Student: This site on the YlxP-like protein mixes acidic side chains, exposed strand backbone and hydrophobic patches. How does a nanobody cover it while compensating for the water those polar groups lose?

The target sequence is MSIGSLIIEAMIYNAQSLKQKRSVTKSVAARLKQRLNVSIAEINHQDVWQRTEWAIVSVSAEKKQAEKELQKAISILETYNDLEITNITWEWL

The starting nanobody, numbered sequentially along its chain like the target, is QLQLVESGGGLVQAGGSMRLSCAASRNIDDYVMGWHRQAPGKQRELVAKISDDKAAIADSVKGRFTISRDNTKNTVYLQMNSLKVEDTAVYYCAARHILKSERYWGQGTQVTVSS

In silico complex, binder last:
């Protein structure tokens, strides 16, 4: 059994209000939960318009399965044209 | 280290087209490649990015700009059509490792759109 986590920092370009930012972050969370077996939470910058930090977690019987799921999460984030990942930290439990 | 060199910038009339190239010093398979721009007095902004799966194009240039990559030549392209004066900026190539915080920038190339 492996538990993998990603700590992702990102910029959200063109957000001019917390409402605009939350539209993006809610879309990300919904899409990840719909497409993948992951849990996601914003863990920092909740009150900052153009920044976010997520924790994204996946558990699987084997590390390679959890790793592939988290790599898919990164791929989904890269489809957002107003989002730029600025930092990625991996942890394994 | 990954070095990035932009080319293809210059002066172009509004309505015209221009293609930027970014040559990488080594293999780019594991990188998200992108273009940013910075107009005078403005903050740098994302224009387009491309990974293995998909391209993402900023709303301000959607329908006019296209990004592509040729991994066999370690090169990324930005095709810019229907150029407007507001597209005038220094354009920077960027590379970020798909799984790590490793990130590189080119020196930039000037694009000037005259009316």
């Amino acid at each position: 059994m492996s538990i993998g986590s990603l700590i992702i920092e990102a910029m959200i370009y063109n957000a001019q209000s917390l409402k605009q930012k939350r539209s993006v972050t809610k879309s990300v969370a919904a899409r990840l939960k719909q497409r993948l077996n992951v849990s996601i939470a914003e863990i920092n910058h909740q009150d900052v318009w153009q920044r976010t930090e997520w924790a994204i977690v996946s558990v699987s019987a084997e590390k390679k399965q959890a790793e592939k799921e988290l790599q898919k999460a990164i791929s989904i984030l890269e489809t957002y044209n107003d989002l730029e990942i600025t930092n990625i930290t991996w942890e394994w439990l | 280290q990954l070095q990035l060199v932009e080319s293809g910038g210059g002066l172009v009339q509004a309505g015209g087209s221009m293609r930027l190239s970014c040559a990488a010093s080594r293999n780019i398979d594991d990188y998200v490649m992108g273009w940013h721009r910075q107009a005078p007095g403005k903050q740098r902004e994302l224009v387009a990015k491309i990974s293995d799966d998909k391209a993402a194009i900023a709303d301000s240039v959607k329908g006019r700009f296209t990004i592509s990559r040729d991994n066999t030549k370690n090169t990324v392209y930005l095709q810019m059509n229907s150029l407007k004066v507001e597209d005038t900026a220094v354009y920077y190539c960027a590379a970020r490792h798909i799984l790590k915080s490793e990130r590189y920038w080119g020196q930039g190339t000037q694009v000037t759109v005259s009316s």

Tutor: All the structures and binding effects here come from computation, not measurement. Initially, binder K49 in CDR2 and R96 in CDR3 form salt bridges with target E78, while binder R103 pairs with target E84. CDR3 also hydrogen-bonds to the backbone of target I85, I88 and W90.

Student: Should the binder mutation A58R make binding worse than at the start?

Tutor: No, it is predicted to bind better. The CDR2 alanine only grazes target N81, whereas arginine rests against target Y13, as binder E45 now does too. The longer side chain probably helps cover this loop. This becomes the best design so far.

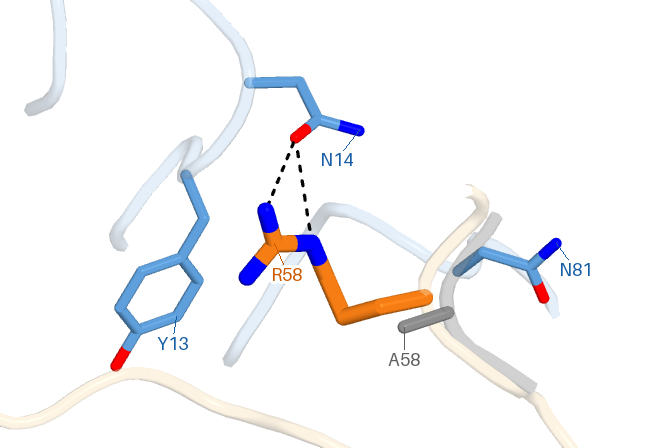
A58R near target Y13, N14 and N81, with the old side chain gray, the new one orange and target residues blue. These views use one predicted model apiece and draw its polar contacts as dashes; the text counts only contacts that most of the models share.

Student: Does R96S leave binding unchanged?

Tutor: No, predicted binding drops sharply. Besides pairing with target E78, the arginine lies against target I85 and hydrogen-bonds to its backbone. Serine is short and uncharged, so it probably cannot replace these contacts, and the variant has no reliable placement. R96 stays.

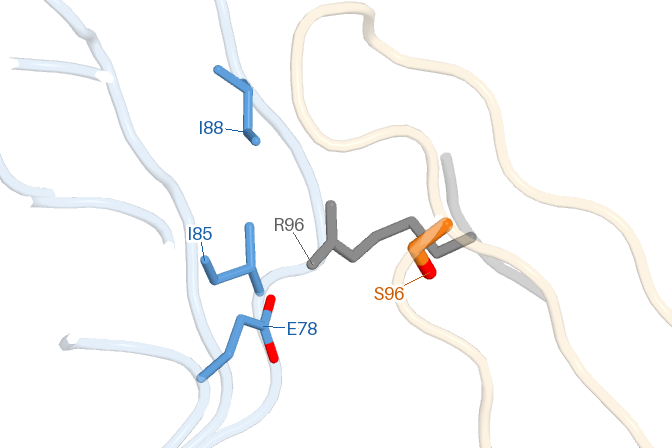
R96S with target E78, I85 and I88.

Student: Does the I57Y variant bind more tightly than the best design so far?

Tutor: No, less tightly in the prediction, so I57 stays. Its backbone hydrogen-bonds to target N81, while the tyrosine makes no lasting contact, and binder E45 loses target Y13. The ring may shift CDR2 in this design.

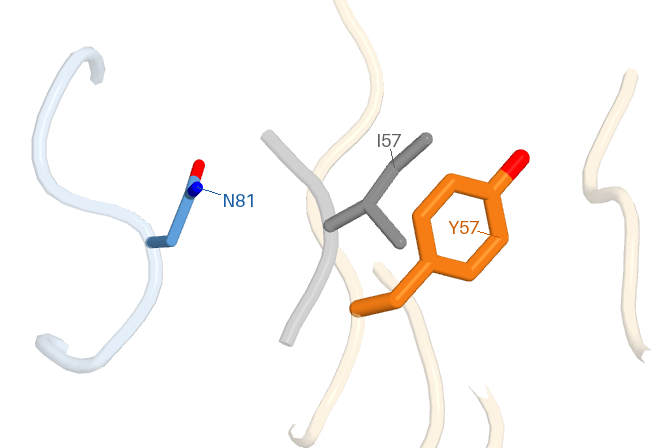
I57Y beside target N81.

Student: How would K54R/I98L/K100G change engagement with the target?

Tutor: It strengthens modelled engagement, and all three are carried forward. In CDR3, L98 sits against target I74, which isoleucine only brushed, while position 100 still just skims target I88. In CDR2, lysine had no consistent partner, and R54 approaches target R31, a potentially repulsive pairing. Binder D59 gains contacts with target D82, and binder L99 with target W90, though binder A56 leaves target N81 and binder R96 loses its hydrogen bond to target I85. No single mutation can take the credit.

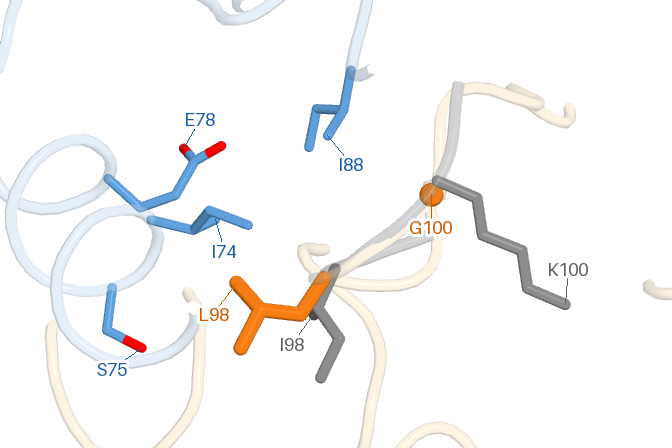
I98L/K100G with target I74, S75, E78 and I88.

Student: Should I expect I57V to bind worse than the best design so far?

Tutor: No, about the same is predicted. Both residues hydrogen-bond to target N81 through their backbone, so a slightly smaller side chain apparently matters little. I57 is kept.

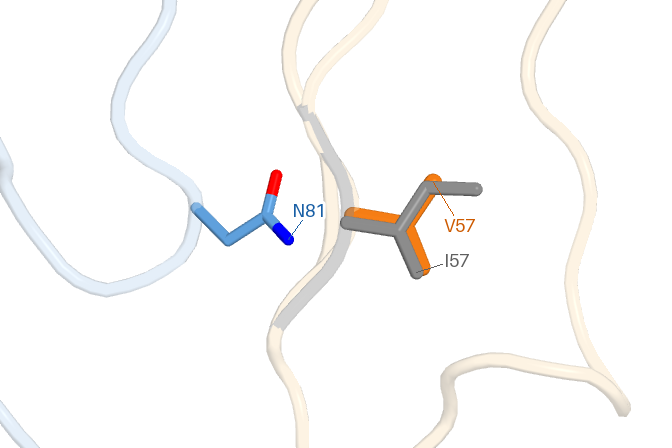
I57V beside target N81.

Student: Is binding unchanged by S51F?

Tutor: No, computed binding goes up, making this the best design so far. The CDR2 serine hardly reaches target E78, and phenylalanine has no persistent target contact. Framework residue L46 newly meets target E84, but the contacts do not clearly explain the gain.

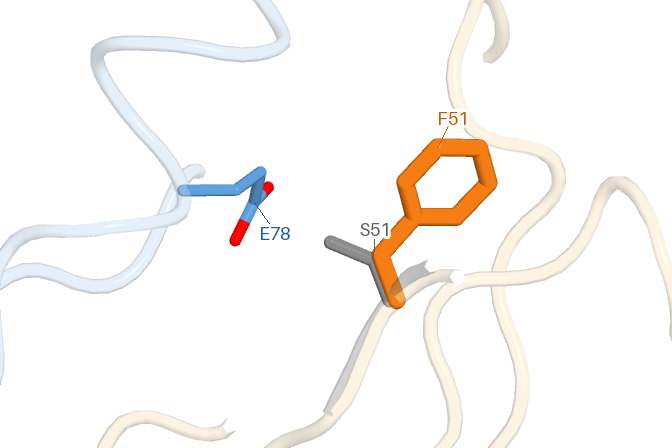
S51F near target E78.

Student: Does S101M give tighter binding?

Tutor: No, it is expected to bind less tightly. The CDR3 serine hydrogen-bonds to target N87 and the backbone of target I88. Methionine lies across target T86, N87 and I88 but makes neither bond, which suggests that this strand prefers a hydroxyl to added bulk. Binder R54 gains a hydrogen bond to target S75, while binder H36 and R96 lose some packing. S101 stays.

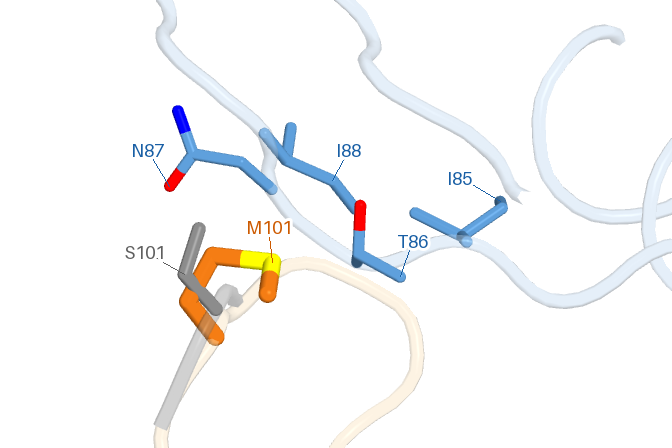
S101M with target I85, T86, N87 and I88.

Student: What would S101T do to engagement?

Tutor: It leaves predicted engagement essentially unchanged. Threonine also carries a hydroxyl, and it keeps both hydrogen bonds and the fit against target N87. That supports the hydroxyl explanation, though the design retains serine.

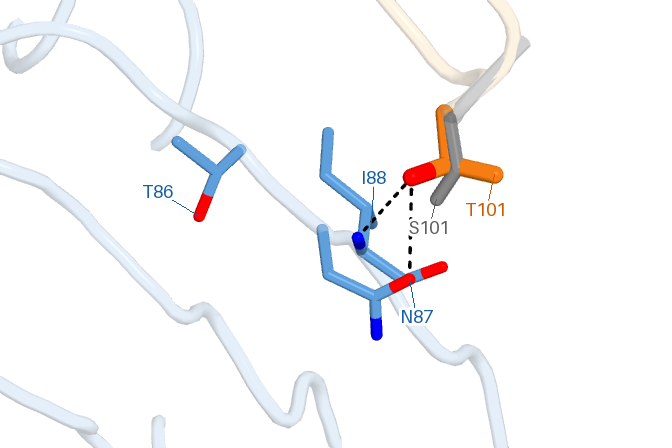
S101T with target T86, N87 and I88.

Student: Should I57Y bind worse when made on the present best design?

Tutor: No, here it is predicted to bind about the same. Tyrosine keeps the backbone hydrogen bond to target N81 and adds one to the backbone of target D82. Binder A56 regains contact with target N81, while binder D59 loses its hydrogen bond there. The earlier penalty therefore seems to depend on the surrounding sequence and whether the backbone stays engaged. I57 remains.

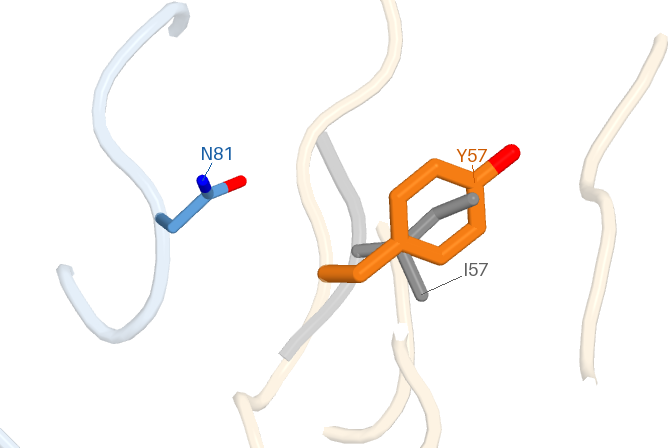
I57Y beside target N81.

Student: Does R58I leave binding as it is?

Tutor: No, modelled binding falls a long way. By now, binder R58 lies against target Y13 and D82 and forms a salt bridge with the latter. Isoleucine merely grazes target N81. Binder E45 and L46 also lose contacts with target Y13, and binder D59 loses its backbone bond to target D82. Arginine's reach and charge probably secure this whole patch, and it stays.

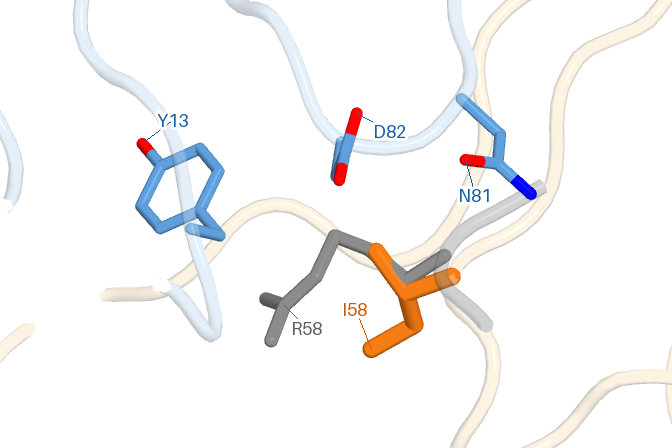
R58I with target Y13, N81 and D82.

Student: Does L99V bind more tightly than the best design so far?

Tutor: No, about as tightly in the prediction. Like leucine, valine at this CDR3 position touches target Q71 and W90 and bonds to the latter through its backbone. It also reaches target I74, with small packing changes elsewhere. Either aliphatic side chain seems adequate, and L99 is retained.

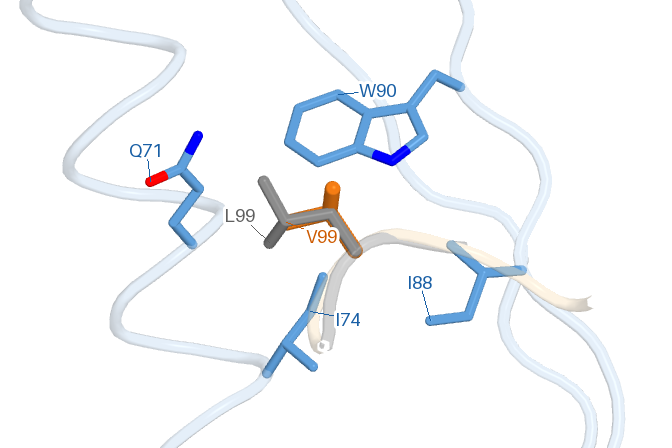
L99V with target Q71, I74, I88 and W90.

Student: How would V32H/K49F/L99W affect engagement?

Tutor: It greatly weakens predicted engagement, leaving no trustworthy bound arrangement, and is dropped. Binder V32, in CDR1, normally rests on target E78. Binder K49 pairs with that glutamate and hydrogen-bonds to the backbone of target Y80 and L83, which a phenylalanine side chain cannot do. Histidine may crowd the site, as may tryptophan near target W90, so the blame cannot be assigned to one mutation.

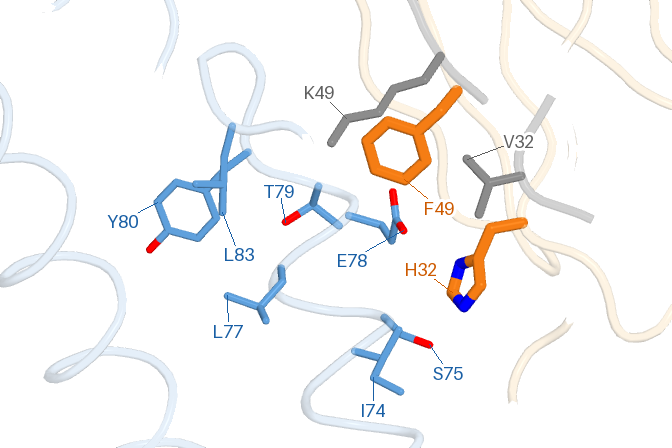
V32H/K49F with target I74, S75, L77, E78, T79, Y80 and L83.

Student: In deciding what to keep, should I expect worse binding from L98I/L99V/R103K?

Tutor: No, computed binding is about the same. Binder I98 keeps target I74 and adds Q71, while binder V99 preserves leucine's contacts. Binder K103 maintains the salt bridge to target E84 but lacks arginine's bond to the target I85 backbone, and binder H36 loses packing against target E84. Conserving hydrophobicity and charge seems sufficient here, but the best design so far stands.

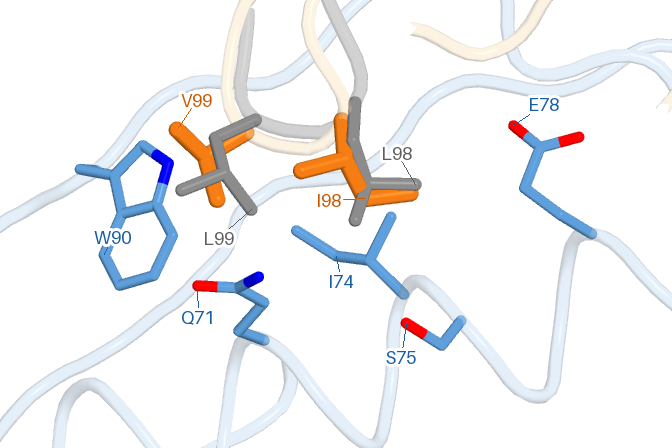
L98I/L99V with target Q71, I74, S75, E78 and W90.

Student: Does binding stay the same with L98M?

Tutor: No, predicted binding goes down. Methionine keeps leucine's contact with target I74 and extends to target S75 and E78, while binder R54 gains a hydrogen bond to target S75. These extra contacts do not explain the loss, although immobilizing a more flexible side chain may carry a cost. L98 stays.

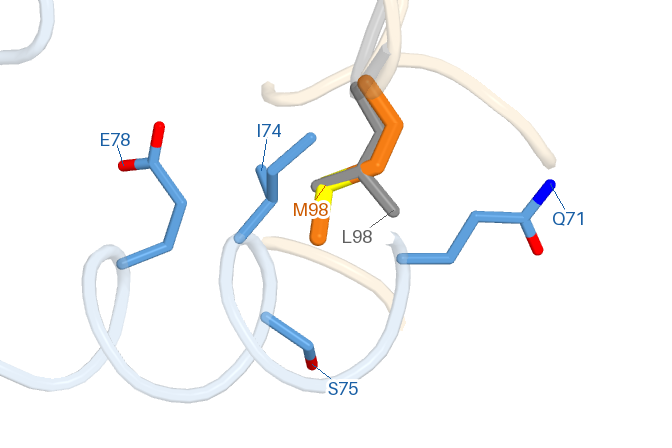
L98M with target Q71, I74, S75 and E78.

Student: Would I57Y/R58A/L98V hold the target more tightly?

Tutor: No, far less tightly by prediction, and it is set aside with no dependable pose. Alanine cannot reproduce binder R58's contacts with target Y13 and D82, a plausible cause given R58I. Tyrosine alone is tolerated in this design, but valine may also fall short of target I74, and their effects are not separated here.

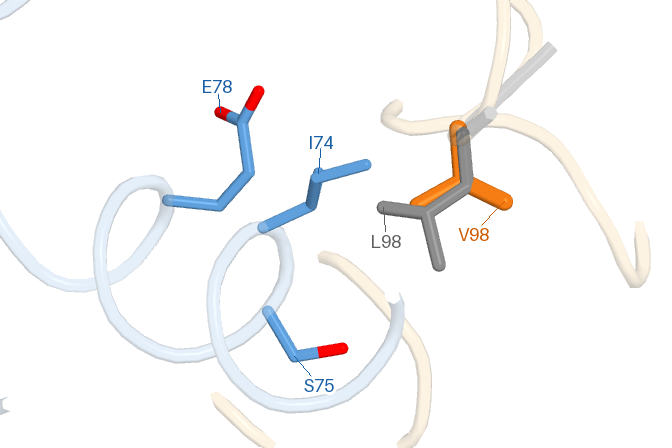
L98V with target I74, S75 and E78.

Student: How would engagement change with V32N/I57S/R58Y?

Tutor: It is predicted to weaken greatly, and the binder cannot be placed with confidence. The replaced residues contact target E78, N81, Y13 and D82. Tyrosine cannot form arginine's salt bridge with target D82, which may contribute, but so may the two polar replacements. None is kept.

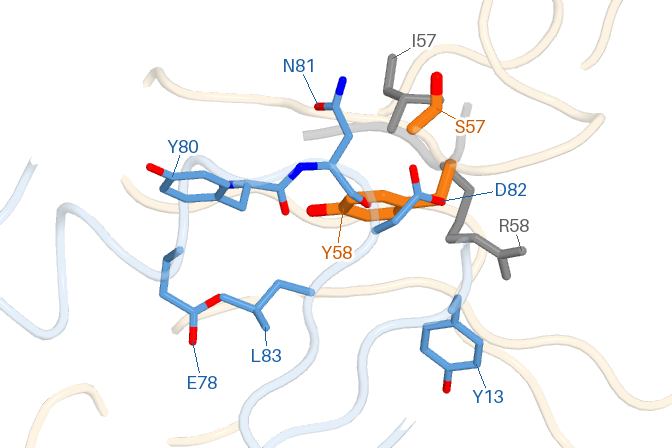
I57S/R58Y laid onto the earlier design's pose, with target Y13, E78, Y80, N81, D82 and L83.

Student: Which design is best overall?

Tutor: The one carrying S51F/K54R/A58R/I98L/K100G. It is predicted to bind far better than the start, with a confidently modelled interface.

Its sequence is QLQLVESGGGLVQAGGSMRLSCAASRNIDDYVMGWHRQAPGKQRELVAKIFDDRAAIRDSVKGRFTISRDNTKNTVYLQMNSLKVEDTAVYYCAARHLLGSERYWGQGTQVTVSS

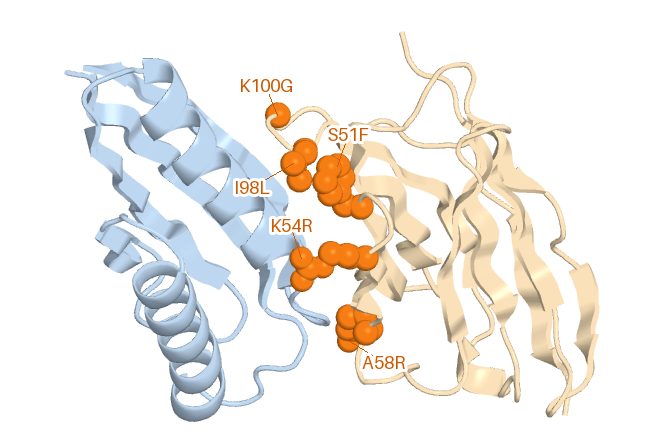
The whole final complex, with the target pale blue, the binder pale orange and side chains that differ from the start as orange spheres.

Student: What does this target want from a binder?

Tutor: The predictions favor long, positive side chains facing its acids: binder R58 at target D82 and neighboring Y13, binder K49 and R96 at target E78, and arginine or lysine at binder 103 for target E84. The evidence is clearest for positions 58 and 96, which are each mutated alone.

They also favor serine or threonine at binder 101 to bond with target N87 and I88, leucine or perhaps isoleucine at binder 98 against target I74, and leucine or valine at binder 99 beside target W90. Binder 57 contributes through its backbone, and phenylalanine at binder 51 helps for unclear reasons.

They argue against removing the arginine at binder 58 or 96, placing methionine at 98 or 101, or introducing aromatic rings at 32, 49 and 99 together.